# Redesigning a minibinder for a trigger factor domain protein

The target is a trigger factor C-terminal domain-containing protein from Candidatus Saccharibacteria: MFRLDEQFLKDIGLDGLPEEQKKPFLQHIYSELELRVGTKLSDGLSDEQLEEFEKIIDRDQEKIQSWLAEHAPAYLQEDAFKKLQEATKLPAEDPRLVAEFTATKWLEVNRPDYRQVVAQVLEELKQEIMTNRDTILGGISQQPPVSTPDDGQITQAS

The starting binder has 90 residues: MRSERRQRYLNEYLRRLIFRDFLEDLREELEELEPYLSEEYAEALFEALMEIFNIMLEDDDPKEVLEMAYKLREKIEAIKEAVEERKKKQ

Backbone model:
């Protein structure tokens, strides 16, 4: 879907950031993405749906097992579960693994458009970043001095 | 509005889910590069990736996990470029 890494910085013209600023910048973008996506997704969810999600995140084992039995009874065979199991090397019954999968599947069931929402917000953030690229690369301390002796050439307004 | 506290549960999980998509992409790239690496080096890279996934499941502090993922990404990119150059010479 997308990557918030060095290639992302190159794609939006920010690979020129000082190395010590790249990680904090990407962390900020992750935070903005999280906030905006969460706001947009929760708009389409009821209080009852959000309460259900809370129980899954809090690892309510009874809720997780009943939810999986209803919505993903063959979850052990799903590619998404197998990939997560392979990546973590955790056994299939590990409660962290099962809860993580259940939360992901819950989101797919209750907001099947969530990937499109993520993509939309990311594109919005890219446009905002590209619009402000000079400020971001120069930082506040490097903004162009307005007091240049050629004051008459700075203003283009008639 | 009334859902503000419950929205935070969703927001915190979304951060992890988005980051997990990134790690899954890294794993796929490493799998494609594995035949060109020594067994010992490939195992070390997969172990590093596995560690990042497991720390992500605890979900306490994404800043350190993010730094680890970017360092691993840099190594993978360097390997990818070296492999591509070797293929052109064969």
């Amino acid at each position: 879907m997308f990557r918030l890494d060095e290639q992302f910085l190159k794609d939006i013209g920010l690979d020129g950031l000082p190395e010590e600023q790249k990680k904090p910048f990407l962390q900020h973008i992750y935070s903005e993405l999280e906030l905006r996506v969460g706001t947009k997704l929760s708009d389409g969810l009821s209080d009852e749906q959000l309460e259900e999600f809370e129980k899954i995140i809090d690892r309510d084992q009874e809720k997780i097992q009943s939810w999986l039995a209803e919505h993903a009874p063959a979850y052990l065979q799903e590619d998404a579960f197998k990939k997560l199991q392979e990546a973590t090397k955790l056994p299939a019954e590990d409660p962290r693994l099962v809860a993580e999968f259940t939360a992901t599947k819950w989101l797919e069931v209750n907001r099947p458009d969530y990937r499109q929402v993520v993509a939309q917000v990311l594109e919005e953030l890219k446009q905002e970043i590209m619009t402000n690229r000079d400020t971001i690369l120069g930082g506040i301390s490097q903004q162009p001095p307005v007091s240049t002796p050629d004051d008459g050439q700075i203003t283009q307004a008639s | 509005m009334r859902s503000e506290r419950r929205q935070r549960y969703l927001n915190e999980y979304l951060r992890r889910l988005i980051f997990r998509d990134f790690l899954e992409d890294l794993r796929e790239e490493l799998e494609e590069l594995e035949p060109y690496l020594s067994e010992e080096y490939a195992e070390a890279l997969f172990e590093a990736l596995m560690e990042i996934f497991n720390i992500m499941l605890e979900d306490d502090d994404p800043k350190e996990v993010l730094e680890m993922a970017y360092k691993l990404r840099e190594k993978i990119e360097a390997i990818k470029e070296a492999v591509e150059e070797r293929k052109k010479k064969q």

The site is mostly helical. The binder's first helix lies along hydrophobic target residues such as Leu33, Val37 and Leu41, with acidic Glu34, Glu54 and Glu100 nearby. Its second helix meets the target around Thr88 and Arg96, and its third around Lys23 and Gln27. All structures and binding outcomes here come from computation, not measurement.

## Step 1: Y9K/F53L/E67Y

How do these substitutions compare with the starting design?

The variant ranks higher and becomes the best design so far. On helix 1, Lys9 replaces tyrosine's hydrogen bond to the target's Asp58 with a salt bridge, a plausible fit for this acidic patch. The binder's Leu53 adds contact with the target's Thr88, while Tyr67 trades a salt bridge with the target's Lys23 for packing and a hydrogen bond to its Glu19. Any of these could contribute.

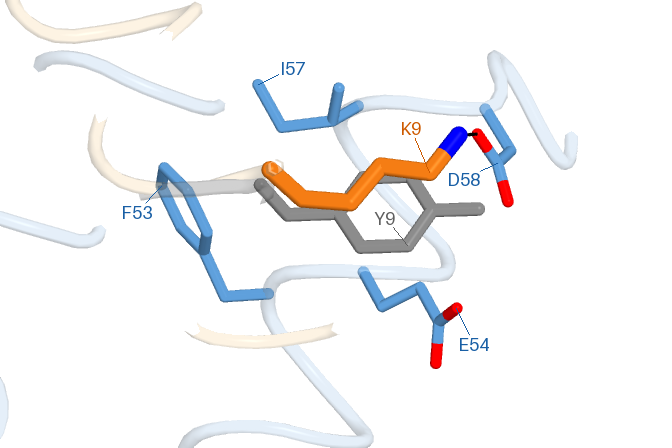
Y9K near the target's Phe53, Glu54, Ile57 and Asp58, with the old side chain gray, the new one orange and target residues blue. In every panel, a dashed line is a polar contact in that particular model; a bond that most other predictions lack is treated as absent in the text.

## Step 2: R5K/R6Y/L17Y

What do a lysine and two tyrosines do on helix 1?

The result is expected to be a weaker binder and is set aside. Lys5 preserves a salt bridge to the target's Glu54, but Tyr6 cannot. Tyr17 gains hydrogen bonds to the target's Tyr114 and Arg115 while losing its Phe2. The lost charge, or a polar group replacing leucine, may outweigh those bonds.

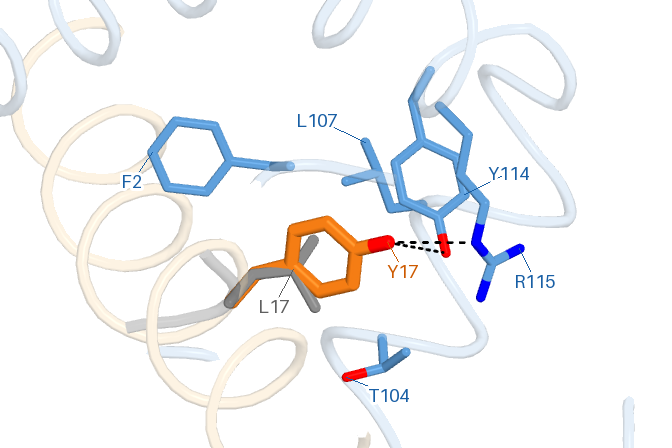
L17Y among the target's Phe2, Thr104, Tyr114 and Arg115.

## Step 3: I18M/R20Q

How does helix 1 fare with methionine and glutamine?

This pair ranks lower and is dropped. Met18 reaches the target's Glu34 but loses its Phe2. Arg20 forms a salt bridge with the target's Glu100 and a hydrogen bond with its Thr104, whereas shorter, neutral Gln20 engages only Glu100. Giving up that charge pair is a likely cost.

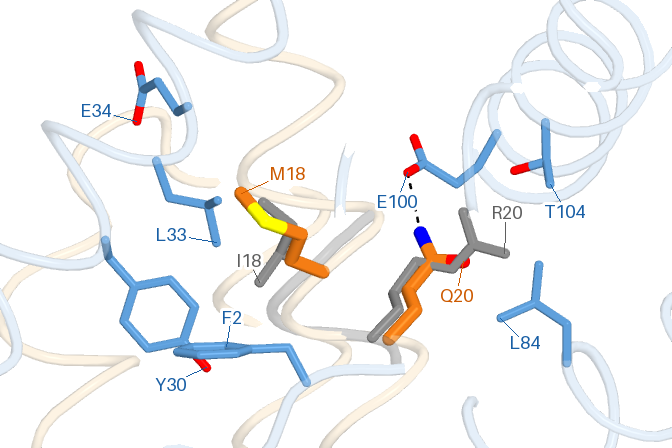
I18M/R20Q beside the target's Phe2, Tyr30, Glu34, Glu100 and Thr104.

## Step 4: M1N/L57V/E64W

What follows from changing the N-terminus and helices 2 and 3?

A much weaker binder is expected, so nothing is kept. Binder position 1 has no lasting contact either way. Val57 touches the target's Thr88 but loses leucine's contacts with its Arg59 and Glu100; valine is shorter and less suited to helices. Trp64 gives up a salt bridge with the target's Lys23 and merely grazes its Gln27. Either loss could matter.

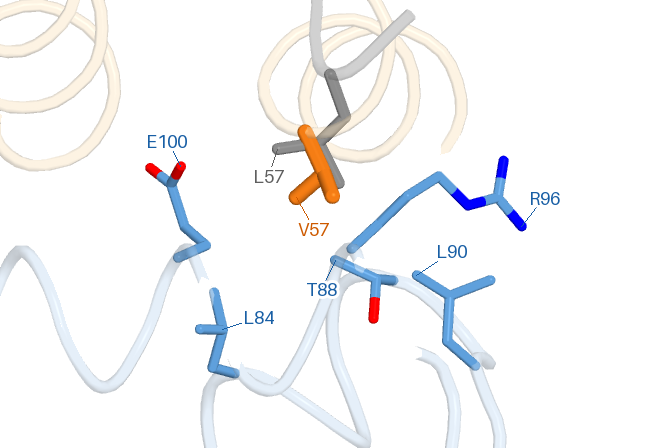
L57V near the target's Thr88, Arg96 and Glu100.

## Step 5: R2M/F19Y/E58D

Do these substitutions move the ranking?

It stays about level, and the best design so far stands. Binder position 2 is peripheral, Tyr19 rests against the target's Tyr30 as phenylalanine does, and Asp58 on helix 2 retains the salt bridge to the target's Arg96. The chemistry at the interface is largely preserved.

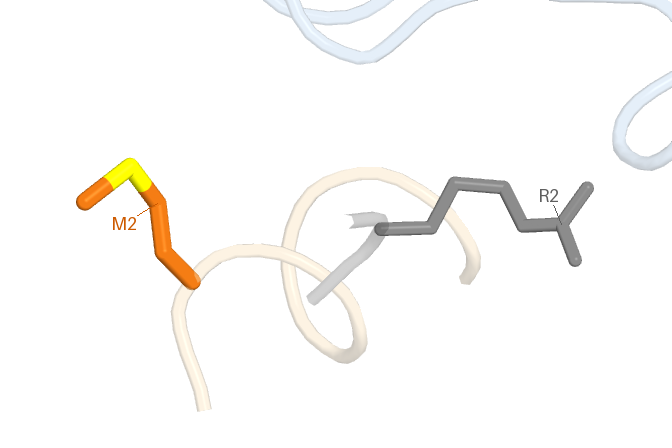
R2M, with the old binder laid onto the new pose and no target residue close enough to draw.

## Step 6: L10M/I18F

What happens when two hydrophobic residues on helix 1 change shape?

The design is expected to be a stronger binder, and both substitutions carry forward. In a shifted pose, Met10 keeps the target's Leu41 and Phe53 and exchanges its Ser42 for Gly38. Phe18 keeps the target's Phe2 and Leu33, leaves Tyr30 and reaches Glu34 and Val118. A flexible chain and a broad ring may fill this surface better, though their effects cannot be separated.

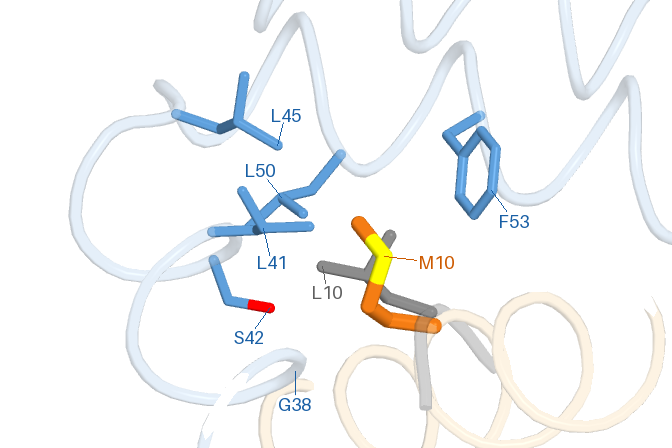
L10M beside the target's Gly38, Leu41, Ser42 and Phe53.

## Step 7: R15H/F18W/L57M

How do histidine, tryptophan and another methionine compare?

They rank lower and are discarded. His15 hydrogen-bonds to the target's Glu34. Trp18 adds the target's Tyr30, Val37 and a hydrogen bond to Tyr114, but loses Val118. Met57 moves from the target's Glu100 toward its Thr88 and Arg96. Elsewhere, the binder's Arg6 and Asp21 lose polar links. The new contacts look reasonable and do not readily explain the decline.

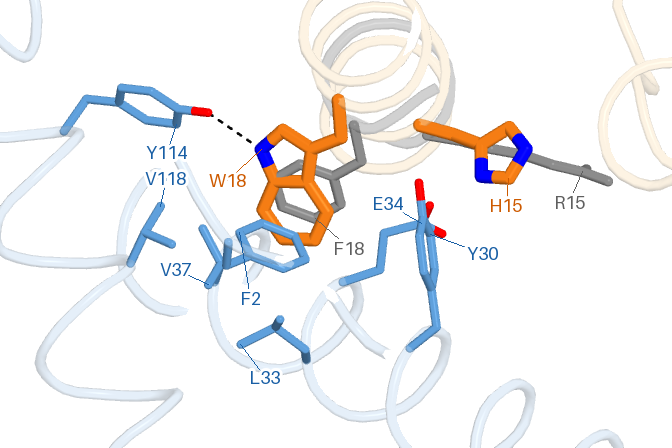
F18W/R15H near the target's Tyr30, Glu34, Tyr114 and Val118.

## Step 8: F18P/D21G

What do proline and glycine do within helix 1?

The variant ranks far lower and is rejected. Its placement on the target is too uncertain to assign contacts. The substitutions remove Phe18's hydrophobic ring and the Asp21 side chain that bonds to the backbone of the target's Met1. Both new residues also tend to destabilize helices, which probably compounds the loss.

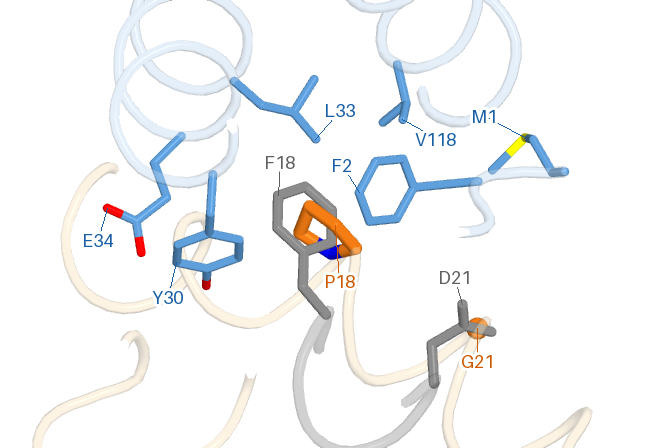
F18P/D21G, with the target's Met1, Phe2, Leu33 and Val118.

## Step 9: R6M/L17S/R20K

Where does this combination on helix 1 rank?

It ranks lower, leaving the best design so far in place. Met6 cannot keep arginine's salt bridge to the target's Asp47. Ser17 replaces hydrophobic contact with the target's Tyr114 by a hydrogen bond. Lys20 still pairs with the target's Glu100 but misses its Thr104, hinting that arginine offers more here than charge alone.

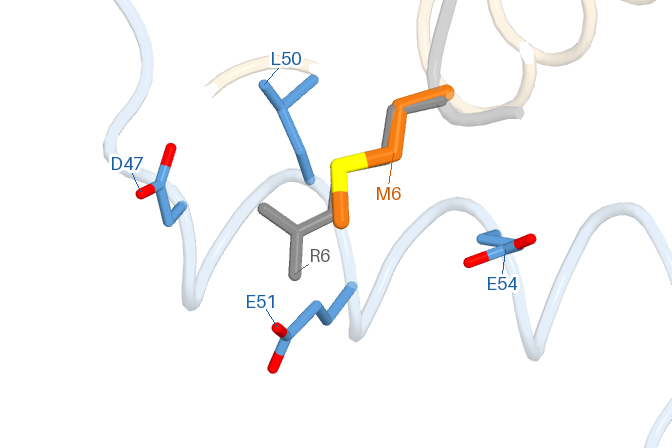
R6M near the target's Asp47, Leu50, Glu51 and Glu54.

## Step 10: N11D/E29L/Y67Q

How does the design respond to these three substitutions?

Expected binding is essentially unchanged, and they are not adopted. Asp11 only brushes the target around Glu34, and binder position 67 makes little contact before or after. Leu29 loses a salt bridge to the target's Arg3, suggesting that this pairing is dispensable.

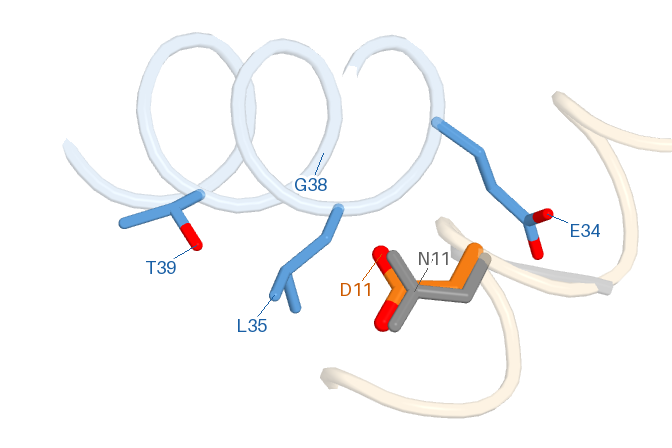
N11D beside the target's Glu34, Leu35, Gly38 and Thr39.

## Step 11: Y13L/F19Y/Y70L

What comes of removing two tyrosines and introducing another?

The variant ranks higher and becomes the best design so far. Leu13 gives up hydrogen bonds to the target's Thr104 but stays against its Phe53, Ala103 and Leu107, a nonpolar patch that may suit leucine. On helix 3, Leu70 settles against the target's Lys23, where tyrosine only skims Gln27 and Tyr30. Tyr19 gains contact with the target's Tyr30, although F19Y also appears in the neutral step 5. The credit cannot be divided.

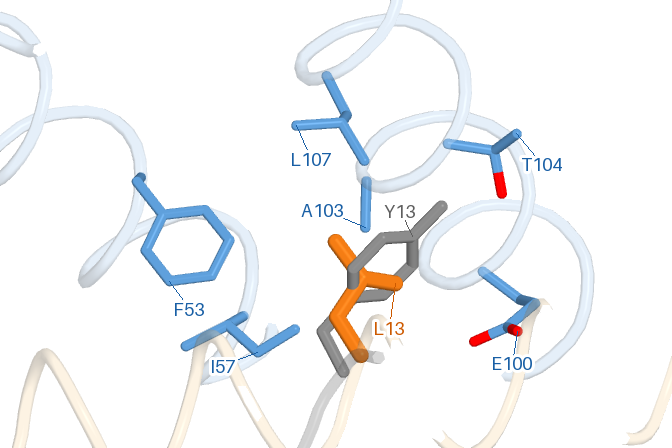
Y13L among the target's Phe53, Ala103, Thr104 and Leu107.

## Step 12: E24L/R27Y

What if two charged residues on helix 1 become uncharged?

The ranking hardly moves, so neither substitution is retained. Leu24 loses a salt bridge to the target's Lys83. Tyr27, unlike the arginine it replaces, lies against the target's Lys83 and Ala87 and hydrogen-bonds to its Glu86. Gain and loss may cancel.

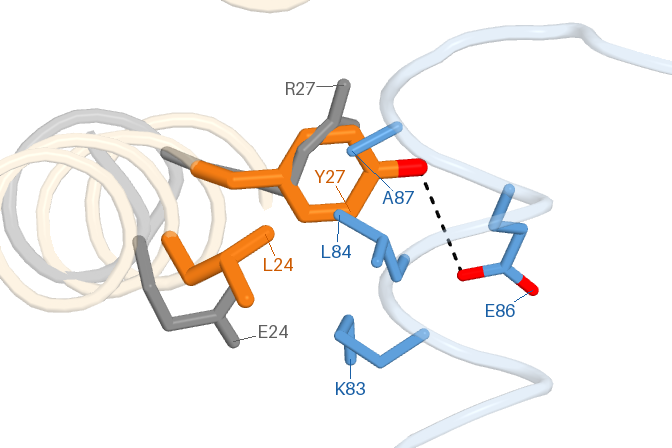
R27Y/E24L near the target's Lys83, Leu84, Glu86 and Ala87.

## Step 13: R20L/F22R

Can helix 1 carry its arginine at position 22 instead of 20?

This version is expected to be a far weaker binder and is dropped. Leu20 touches the target's Leu84 but forfeits the bonds to its Glu100 and Thr104. Arg22 adds hydrogen bonds to the target's Tyr30 and Leu4 backbone, apparently without compensating. As in steps 3 and 9, losing Arg20 accompanies a decline.

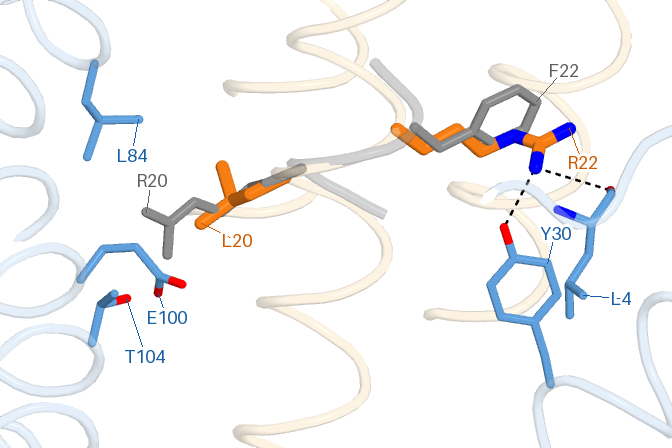
R20L/F22R, with the target's Leu4, Tyr30, Leu84, Glu100 and Thr104.

## Step 14: R15S/E29I/E74A

What is the effect of replacing three charged residues?

The design ranks much lower and is not kept. The pose shifts, and binder positions 15, 29 and 74 lose salt bridges to the target's Glu34, Arg3 and Lys23, respectively. Since step 10 tolerates losing Glu29, suspicion falls mainly on Arg15 and Glu74.

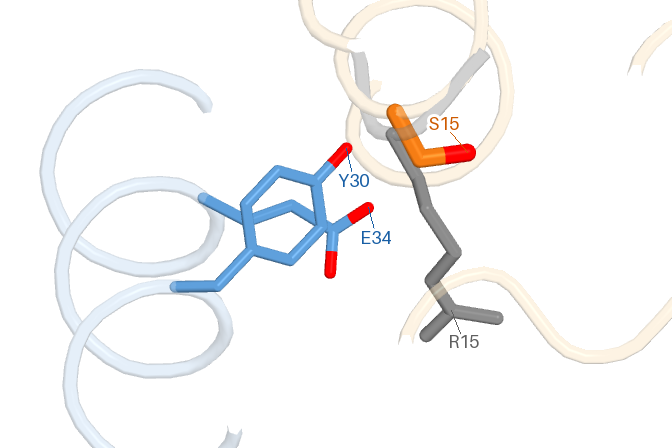
R15S beside the target's Tyr30 and Glu34.

## Step 15: L17I/E58N

How do isoleucine and asparagine perform here?

They rank about the same and are not carried forward. Ile17 stays against the target's Thr104 but loses its Tyr114. Asn58 holds the target's Arg96 through a hydrogen bond instead of a salt bridge. A similar hydrophobic residue and a neutral polar partner seem adequate.

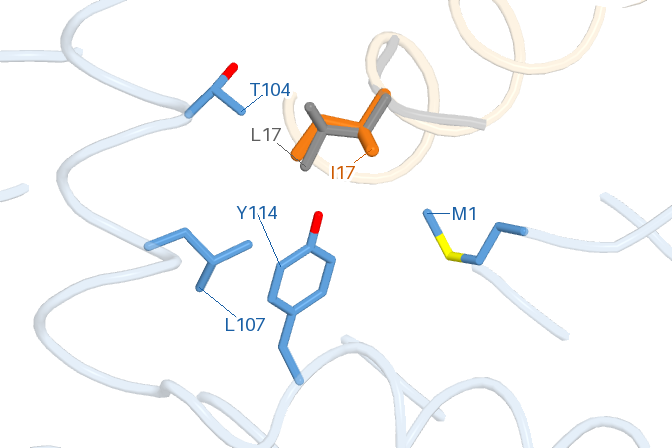
L17I near the target's Thr104, Leu107 and Tyr114.

## Step 16: D21M/L70A/E74M

What do two methionines and an alanine bring?

Expected binding is much weaker, and the variant is discarded. Met21 lies against the target's Met1 and Phe2 but loses aspartate's hydrogen bond to the Met1 backbone. On helix 3, Ala70 and Met74 both lose hold of the target's Lys23. Together with step 14, this suggests that Glu74 matters, without isolating it.

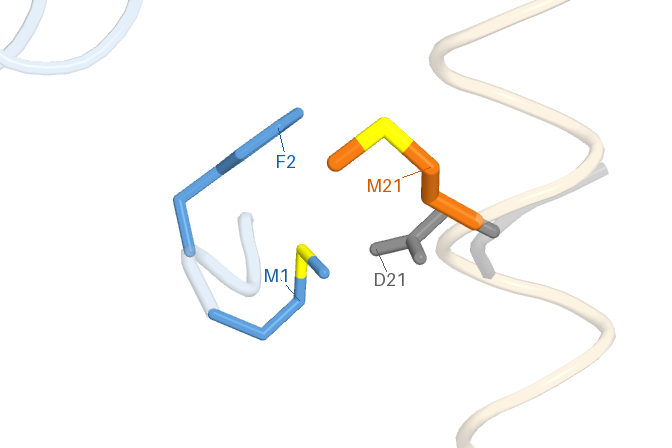
D21M beside the target's Met1 and Phe2.

## The resulting design

The best design overall comes from step 11 and carries Y9K/L10M/Y13L/I18F/F19Y/F53L/E67Y/Y70L. It ranks far higher than the start, with a confidently predicted interface.

Its sequence is: MRSERRQRKMNELLRRLFYRDFLEDLREELEELEPYLSEEYAEALFEALMEILNIMLEDDDPKEVLYMALKLREKIEAIKEAVEERKKKQ

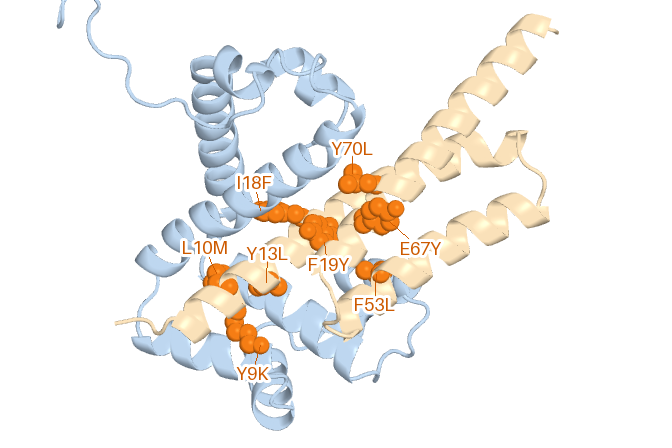
The final complex, with the target pale blue, the binder pale orange and side chains that differ from the start as orange spheres.

## What this target wants

The predictions favor a hydrophobic face on helix 1: Met10 and Leu13 against the target's Phe53 and Leu107, Leu14 against its Val37 and Leu41, leucine or isoleucine at 17, and Phe18 near its Phe2, Leu33 and Val118. Around that face, they favor binder Arg6, Arg15 and especially Arg20 opposite the target's Glu54, Glu34 and Glu100, with Asp21 bonding to its N-terminal backbone. The other helices fare best with leucine at 57, an acid or amide at 58, and Leu70 and Glu74 against the target's Lys23.

The predictions disfavor proline or glycine within helix 1, polar residues at binder position 17, and removal of the key charges, while positions 2, 11, 29 and 67 appear more forgiving. Because substitutions come in groups, each preference remains an inference, and added contacts alone do not reliably signal stronger predicted binding.